# Minibinder substitutions against a Pseudonocardia DNA repair methyltransferase

Target, Pseudonocardia methylated-DNA-[protein]-cysteine S-methyltransferase (possibly one domain of it): MTTTAGIRPTLVHDTTLGPVTLSASPQGLTRLRFGHPSDPARTSAPVAGSPEQRLLDRAVEELDEYLLGLRTDLEVPVDLSGVGPPHRAVLDALRQVGYGRTAAYAELARTAGLVTDGPRRAGAACARNPVLVVIPCHRIVASDGALTGYAGGLPIKRALLALERGQFSLDTAVPAG

Starting minibinder, 67 residues: MSASYIRRAIEALIRVMSRMDKERGAKLKEALEKALKEGESFRYPPGFQITKEELRAFRREYKEELQ

The site comprised three parts of the target: H13 to T16, a helix and loop from E61 to R71, and the mostly loop segment from R165 to T172. At the start, binder helix 1 lay against target T15, T16, L68 and L70, and helix 2 reached target L170. Binder loop residues F42 and Y44 hydrogen-bonded to the backbone of target F168 and L68, respectively. Helix 3 covered target D64, E65, L68 and L70.

All structures here were modelled, and every statement about binding is a prediction from those models, not a measurement. Each candidate was built on the baseline, the leading design at that point, and compared with it.

## Around target L68 and F168

The first candidate carried I10M in helix 1, where the isoleucine had no consistent contact with the target. Computed binding went down. The methionine only grazed target L68, although binder L55 and R59 picked up target D64 and binder M1 reached target I156. A flexible, unbranched side chain may have supported the helix's packing less well than isoleucine.

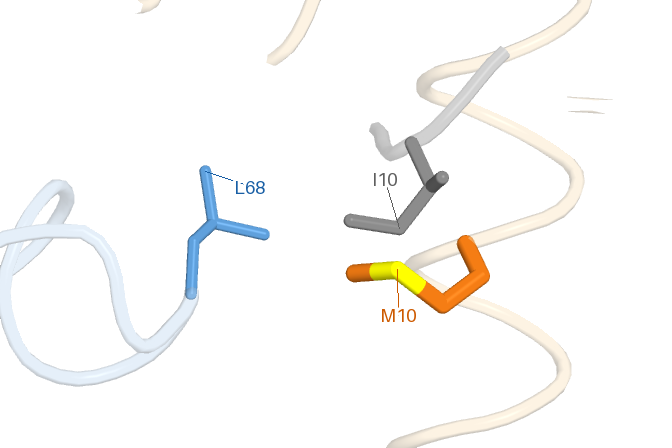
Binder I10M near target L68, with the old side chain in gray, the new one in orange and the target in blue. Dashes in these pictures mark polar contacts in a single prediction; the text counts only contacts that most of the models share.

F42L replaced a loop phenylalanine that lay against target F168 and L170 and shared a backbone hydrogen bond with F168. Predicted binding was essentially unchanged. The leucine kept only the side-chain contact with F168, and the binder settled in a different position, with its Y5 reaching target A159 and its L55 trading target E65 for E61 and D64. The new contacts may have offset the losses, but the baseline kept F42.

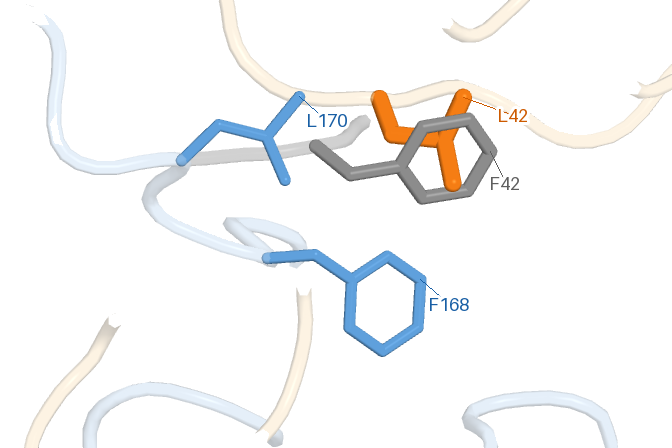
Binder F42L with target F168 and L170.

R7K and Y62F came together. Binder R7 had brushed target L170, while binder Y62 rested on target D64 and L68. The candidate underperformed in silico. Neither new residue held a contact, and target L70 exchanged binder F48 for L55. The tyrosine hydroxyl may have suited the acidic edge of the site, though the two effects could not be separated.

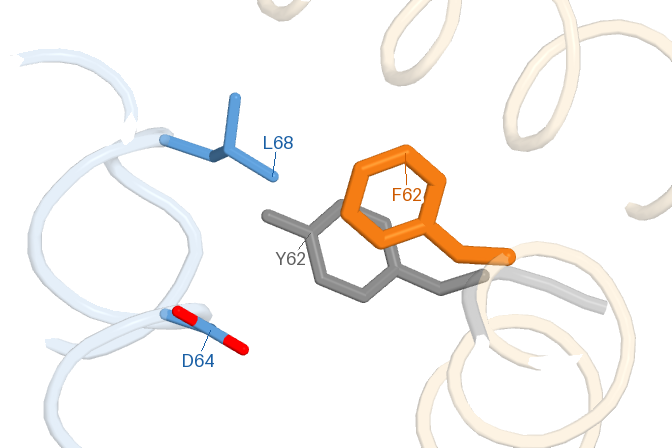
Binder Y62F with target D64 and L68.

## The binder loop beside target G166 to F168

Binder R43, which made only a glancing contact with target G166, was shortened in R43S. This was expected to reduce affinity. The serine did form a hydrogen bond to the G166 backbone, so an added bond was not enough to make up for removing the long, charged side chain.

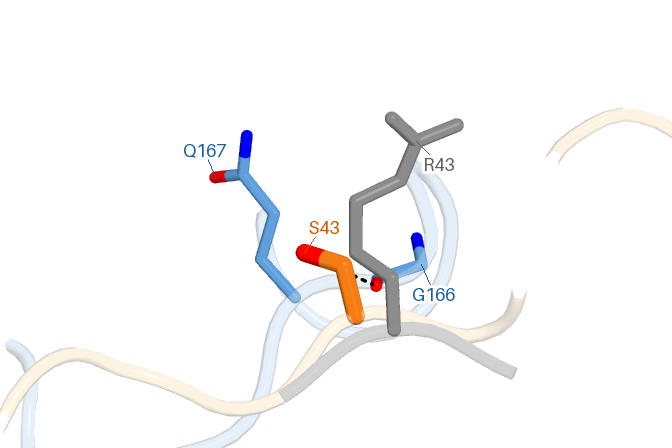
Binder R43S with target G166 and Q167.

R43L put a hydrophobic residue at the same lightly engaged position. Predicted binding was weaker. The leucine skimmed target G166 much as arginine had, and binder L55 and R59 gained target D64. Since both a small polar and a nonpolar replacement fell short, arginine's reach or charge probably mattered in a way the contacts did not show.

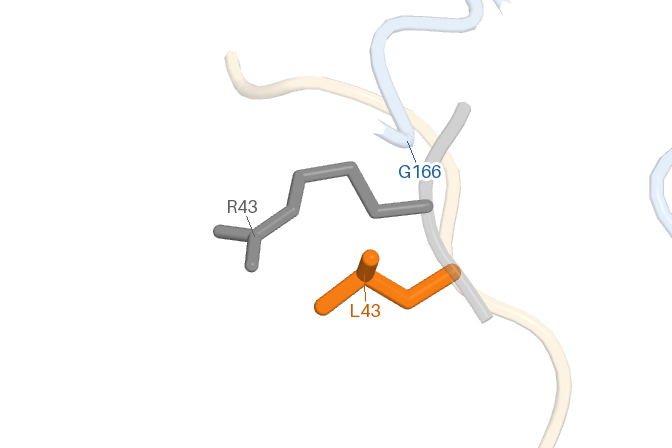
Binder R43L beside target G166.

The next candidate combined I6A with S41L. Binder I6 had leaned on target T16, and binder S41 had just reached target Q167 and F168. Computed binding went up, and this became the baseline. A6 now met target L170, while L41 sat firmly against Q167 and F168. Binder E40 gained a backbone hydrogen bond with target L170, despite approaching the similarly charged target D171, and binder R43 hydrogen-bonded to target Q167. Less bulk at position 6 and more nonpolar surface at 41 plausibly let the target loop lie closer, but neither substitution was tested alone.

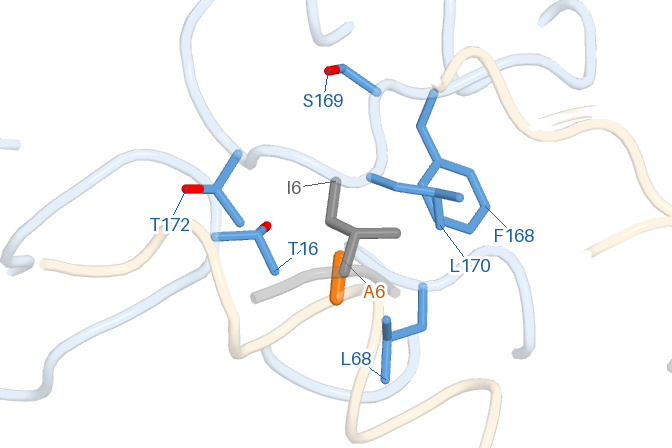
Binder I6A with target T16, L68, F168, S169, L170 and T172.

## The faces of helices 1 and 2

L32V shortened a helix 2 leucine that by then touched target L170 only lightly. It underperformed the baseline in silico. The valine made fuller contact with L170, but the hydrogen bonds from binder E40 to target L170 and from binder R43 to target Q167 disappeared. Valine, which is less suited to helices, may have disturbed the support for the binder's loop.

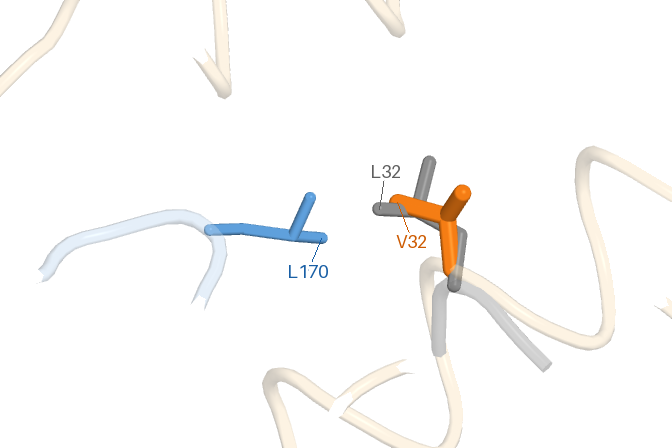
Binder L32V beside target L170.

I10M was tried on this baseline, where binder I10 now rested against target F168. The substitution was expected to reduce affinity. Methionine preserved that contact, but binder R43 lost its hydrogen bond to target Q167, suggesting that a change of shape here could unsettle the neighbouring target loop.

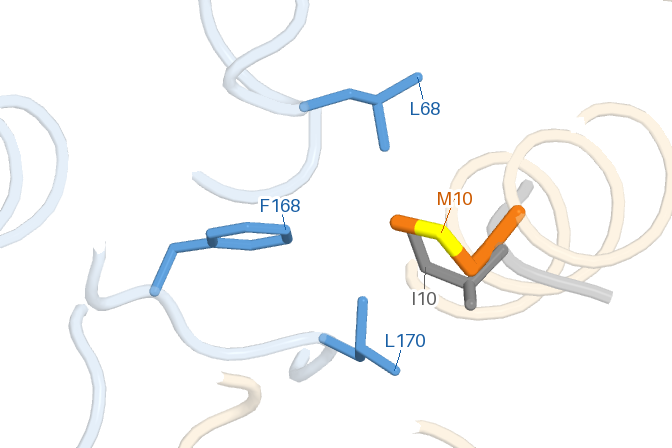
Binder I10M with target L68, F168 and L170.

Y5L exchanged the helix 1 tyrosine lying over target T15 and T16 for leucine. Predicted binding was much stronger, and the substitution joined the baseline. Leucine kept both threonine contacts, and binder A6 gained one with T16. A compact aliphatic side chain probably fitted the threonines better than the large ring and let the helix sit closer.

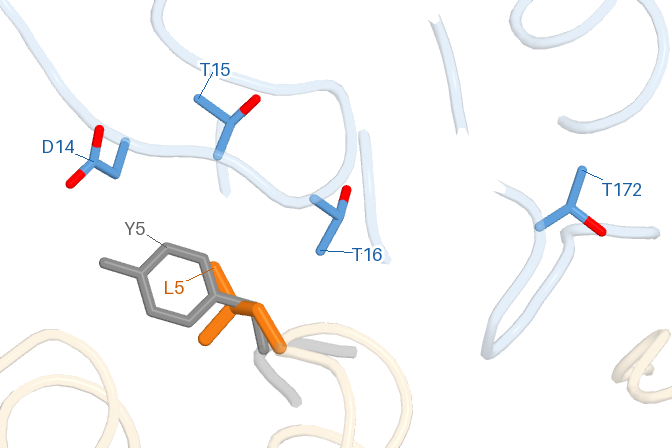
Binder Y5L with target D14, T15, T16 and T172.

I10M was then paired with R19A. Binder I10 still contacted target F168, whereas binder R19 had no lasting partner on the target. Computed binding went down sharply. M10 touched both target L68 and F168, and A19 touched nothing on the target. Binder L32 gained target L170 and binder L41 gained F168, but the backbone bond between binder E40 and target L170 was lost.

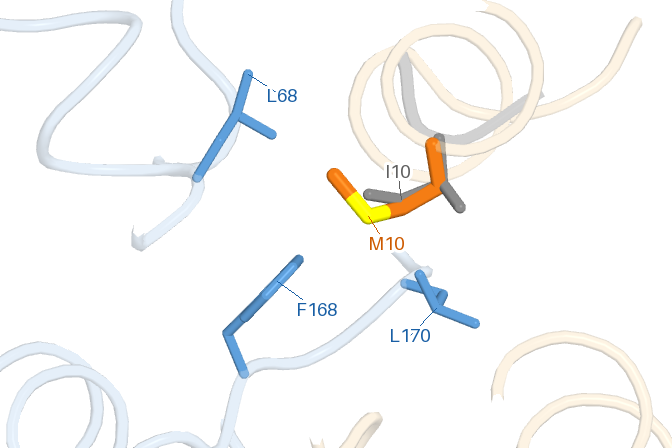
Binder I10M, made alongside R19A, with target L68, F168 and L170.

Another candidate carried I10M alone, again replacing the isoleucine against target F168. It underperformed by a wide margin in silico. The methionine moved from F168 to target L68, with the same gains at binder L32 and L41 and the same loss at binder E40. I10M was therefore sufficient for a large drop without R19A, perhaps because it altered how the target loop lay across the binder.

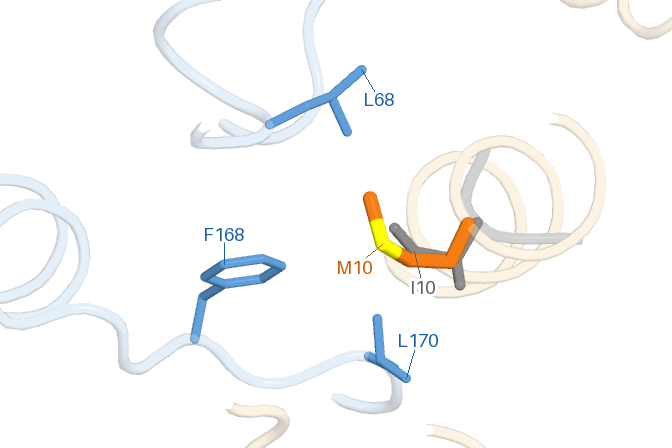
Binder I10M on its own, with target L68, F168 and L170.

L36V and E64R changed a helix 2 leucine at the fringe of target L170 and a helix 3 glutamate with no regular target contact. Together they were expected to reduce affinity greatly. V36 still grazed L170 and R64 found no partner. Once more, binder L32 and L41 gained contacts while binder E40 lost its backbone bond to target L170. That rearrangement may explain the drop, but it could not be assigned to either substitution.

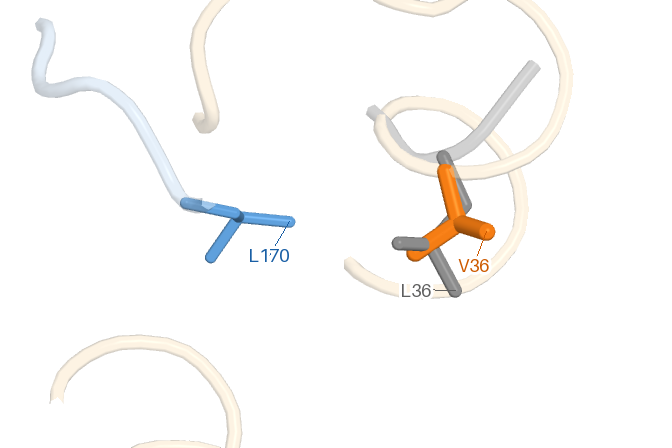
Binder L36V beside target L170.

K37E reversed the charge of a helix 2 residue that had no persistent contact with the target. The candidate outperformed the baseline in silico and replaced it. E37 also stayed clear of the target, and the only gain was a contact between binder R43 and target G166. The contacts did little to explain the result; an indirect effect on the binder's loop was possible.

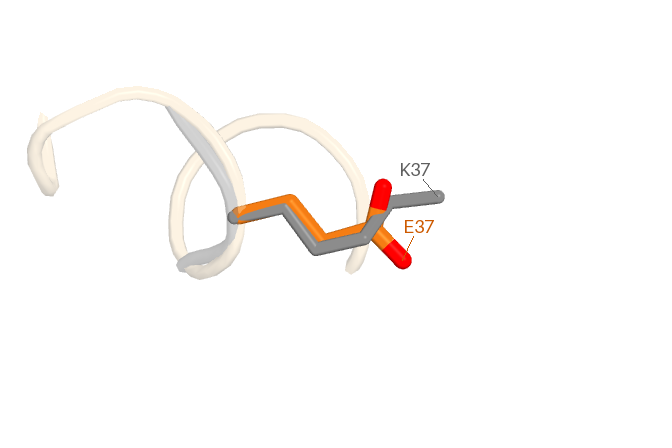
Binder K37E, with no target residue near enough to be drawn.

R7E reversed another charge, at a helix 1 arginine that now lay against target L170. Predicted binding was far weaker. The glutamate scarcely reached L170. Binder R43 lost its contact with target G166 and its hydrogen bond to the backbone of target R165, and binder L41 traded target S169 for F168. Arginine's long side chain probably helped cover L170, and a negative charge may have been unwelcome near target D171.

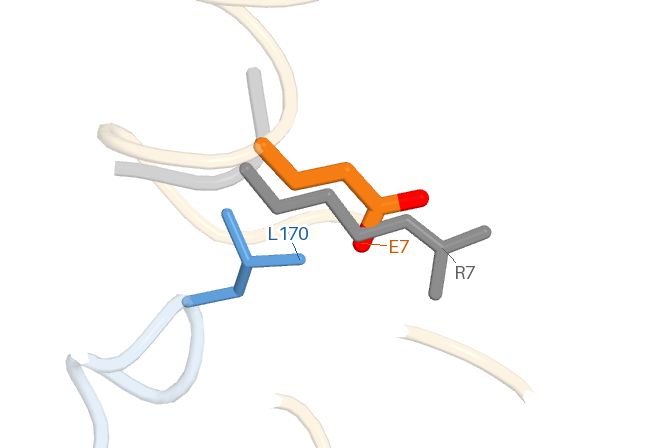
Binder R7E beside target L170.

## Loops and the rim of the interface

E40T and Y62N were made together. Binder E40 had formed the backbone bond to target L170, close to the acidic D171, and binder Y62 had covered target D64 and L68. Computed binding went down steeply. Neither replacement kept a contact, binder S4 left target T172, and binder R43 let go of target R165 and G166. Any relief of charge repulsion was apparently outweighed, though the share of each substitution was unknown.

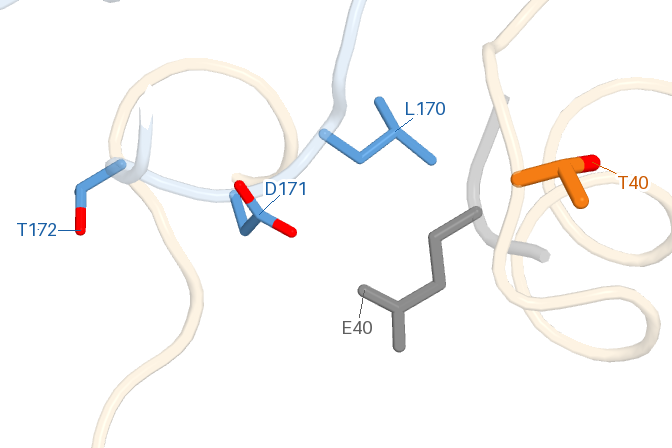
Binder E40T with target L170, D171 and T172.

A9S added a hydroxyl to the helix 1 alanine facing target L68. The candidate performed about as well as the baseline in silico and was not carried forward. Serine retained the contact, although binder Y62 lost target L68 and binder R43 lost target G166. Small size may have mattered more here than polarity.

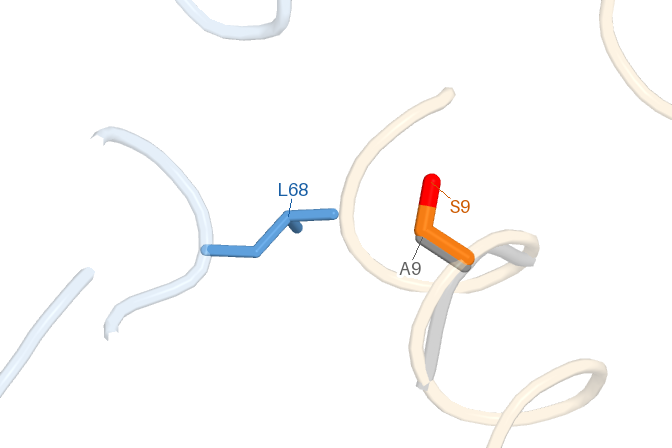
Binder A9S beside target L68.

S2P altered a serine near the binder's N-terminus that did not engage the target. It was expected to leave affinity about the same, so the baseline stood. Proline made no stable contact either, and only the contact between binder Y62 and target L68 was lost, consistent with a tolerant position outside the interface.

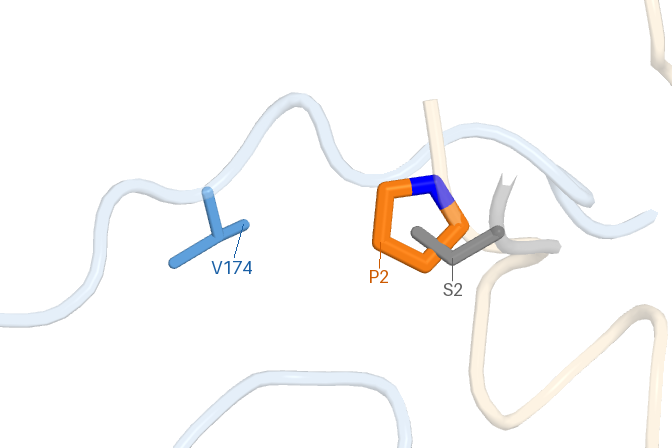
Binder S2P near target V174.

Q49R and E61A replaced a binder loop glutamine and a binder helix 3 glutamate, neither in sustained contact with the target. Predicted binding was much weaker. The new residues also stayed off the target, yet binder S4 lost target T172, A6 lost target T16, and R43 lost its bond to target R165. Binder L32 gained target L170. The effect seemed indirect, and the contacts did not reveal which substitution caused it.

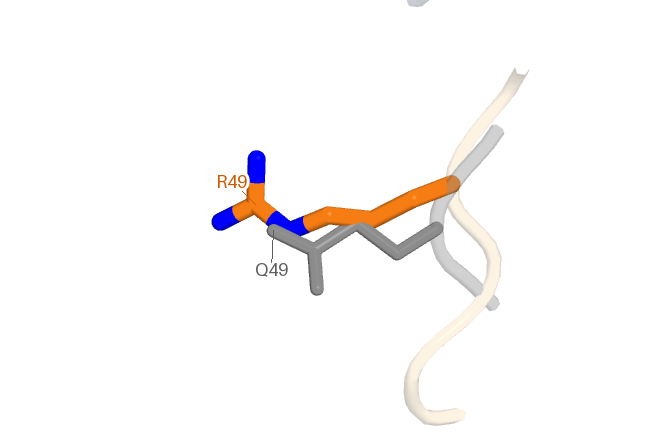
Binder Q49R, with no target residue within drawing range.

## The resulting design

The best design overall carried Y5L, I6A, K37E and S41L: MSASLARRAIEALIRVMSRMDKERGAKLKEALEKALEEGELFRYPPGFQITKEELRAFRREYKEELQ

Its predicted binding was far stronger than that of the starting design, and its interface was modelled with confidence.

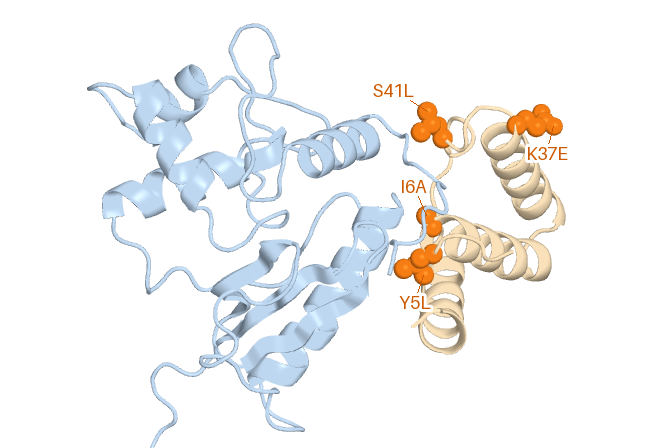
The whole final complex, with the target in pale blue, the binder in pale orange and the substituted side chains as orange spheres.

## What the target wants from a binder

The predictions favored nonpolar cover for target L68, L70, F168 and L170. Binder A9, L13, Y44, I50, F58 and Y62 covered the first two, while A6, R7, I10, L36, F42 and Y44 covered the others. Against target T15 and T16, leucine at binder position 5 gave the largest single predicted gain. A small residue at 6 and leucine at 41 were favored as a pair.

The preferred models also held the target's backbone with hydrogen bonds, from binder S4 and E40 to L170, F42 to F168, R43 to R165 and Y44 to L68. Binder R59 formed salt bridges with target E61 and E65, although it was never varied. Arginine was preferred at binder positions 7 and 43, and glutamate over lysine at 37. Leucine at 42, serine at 9 and proline at 2 were tolerated without predicted benefit.

The predictions argued against methionine at binder position 10, valine at 32, glutamate at 7, and serine or leucine at 43. Replacing binder Y62 was disfavored too, though only in paired substitutions. Added contacts were a poor guide: a fuller contact between binder position 32 and target L170 repeatedly came with weaker predicted binding and lost hydrogen bonds along the target's R165 to L170 segment.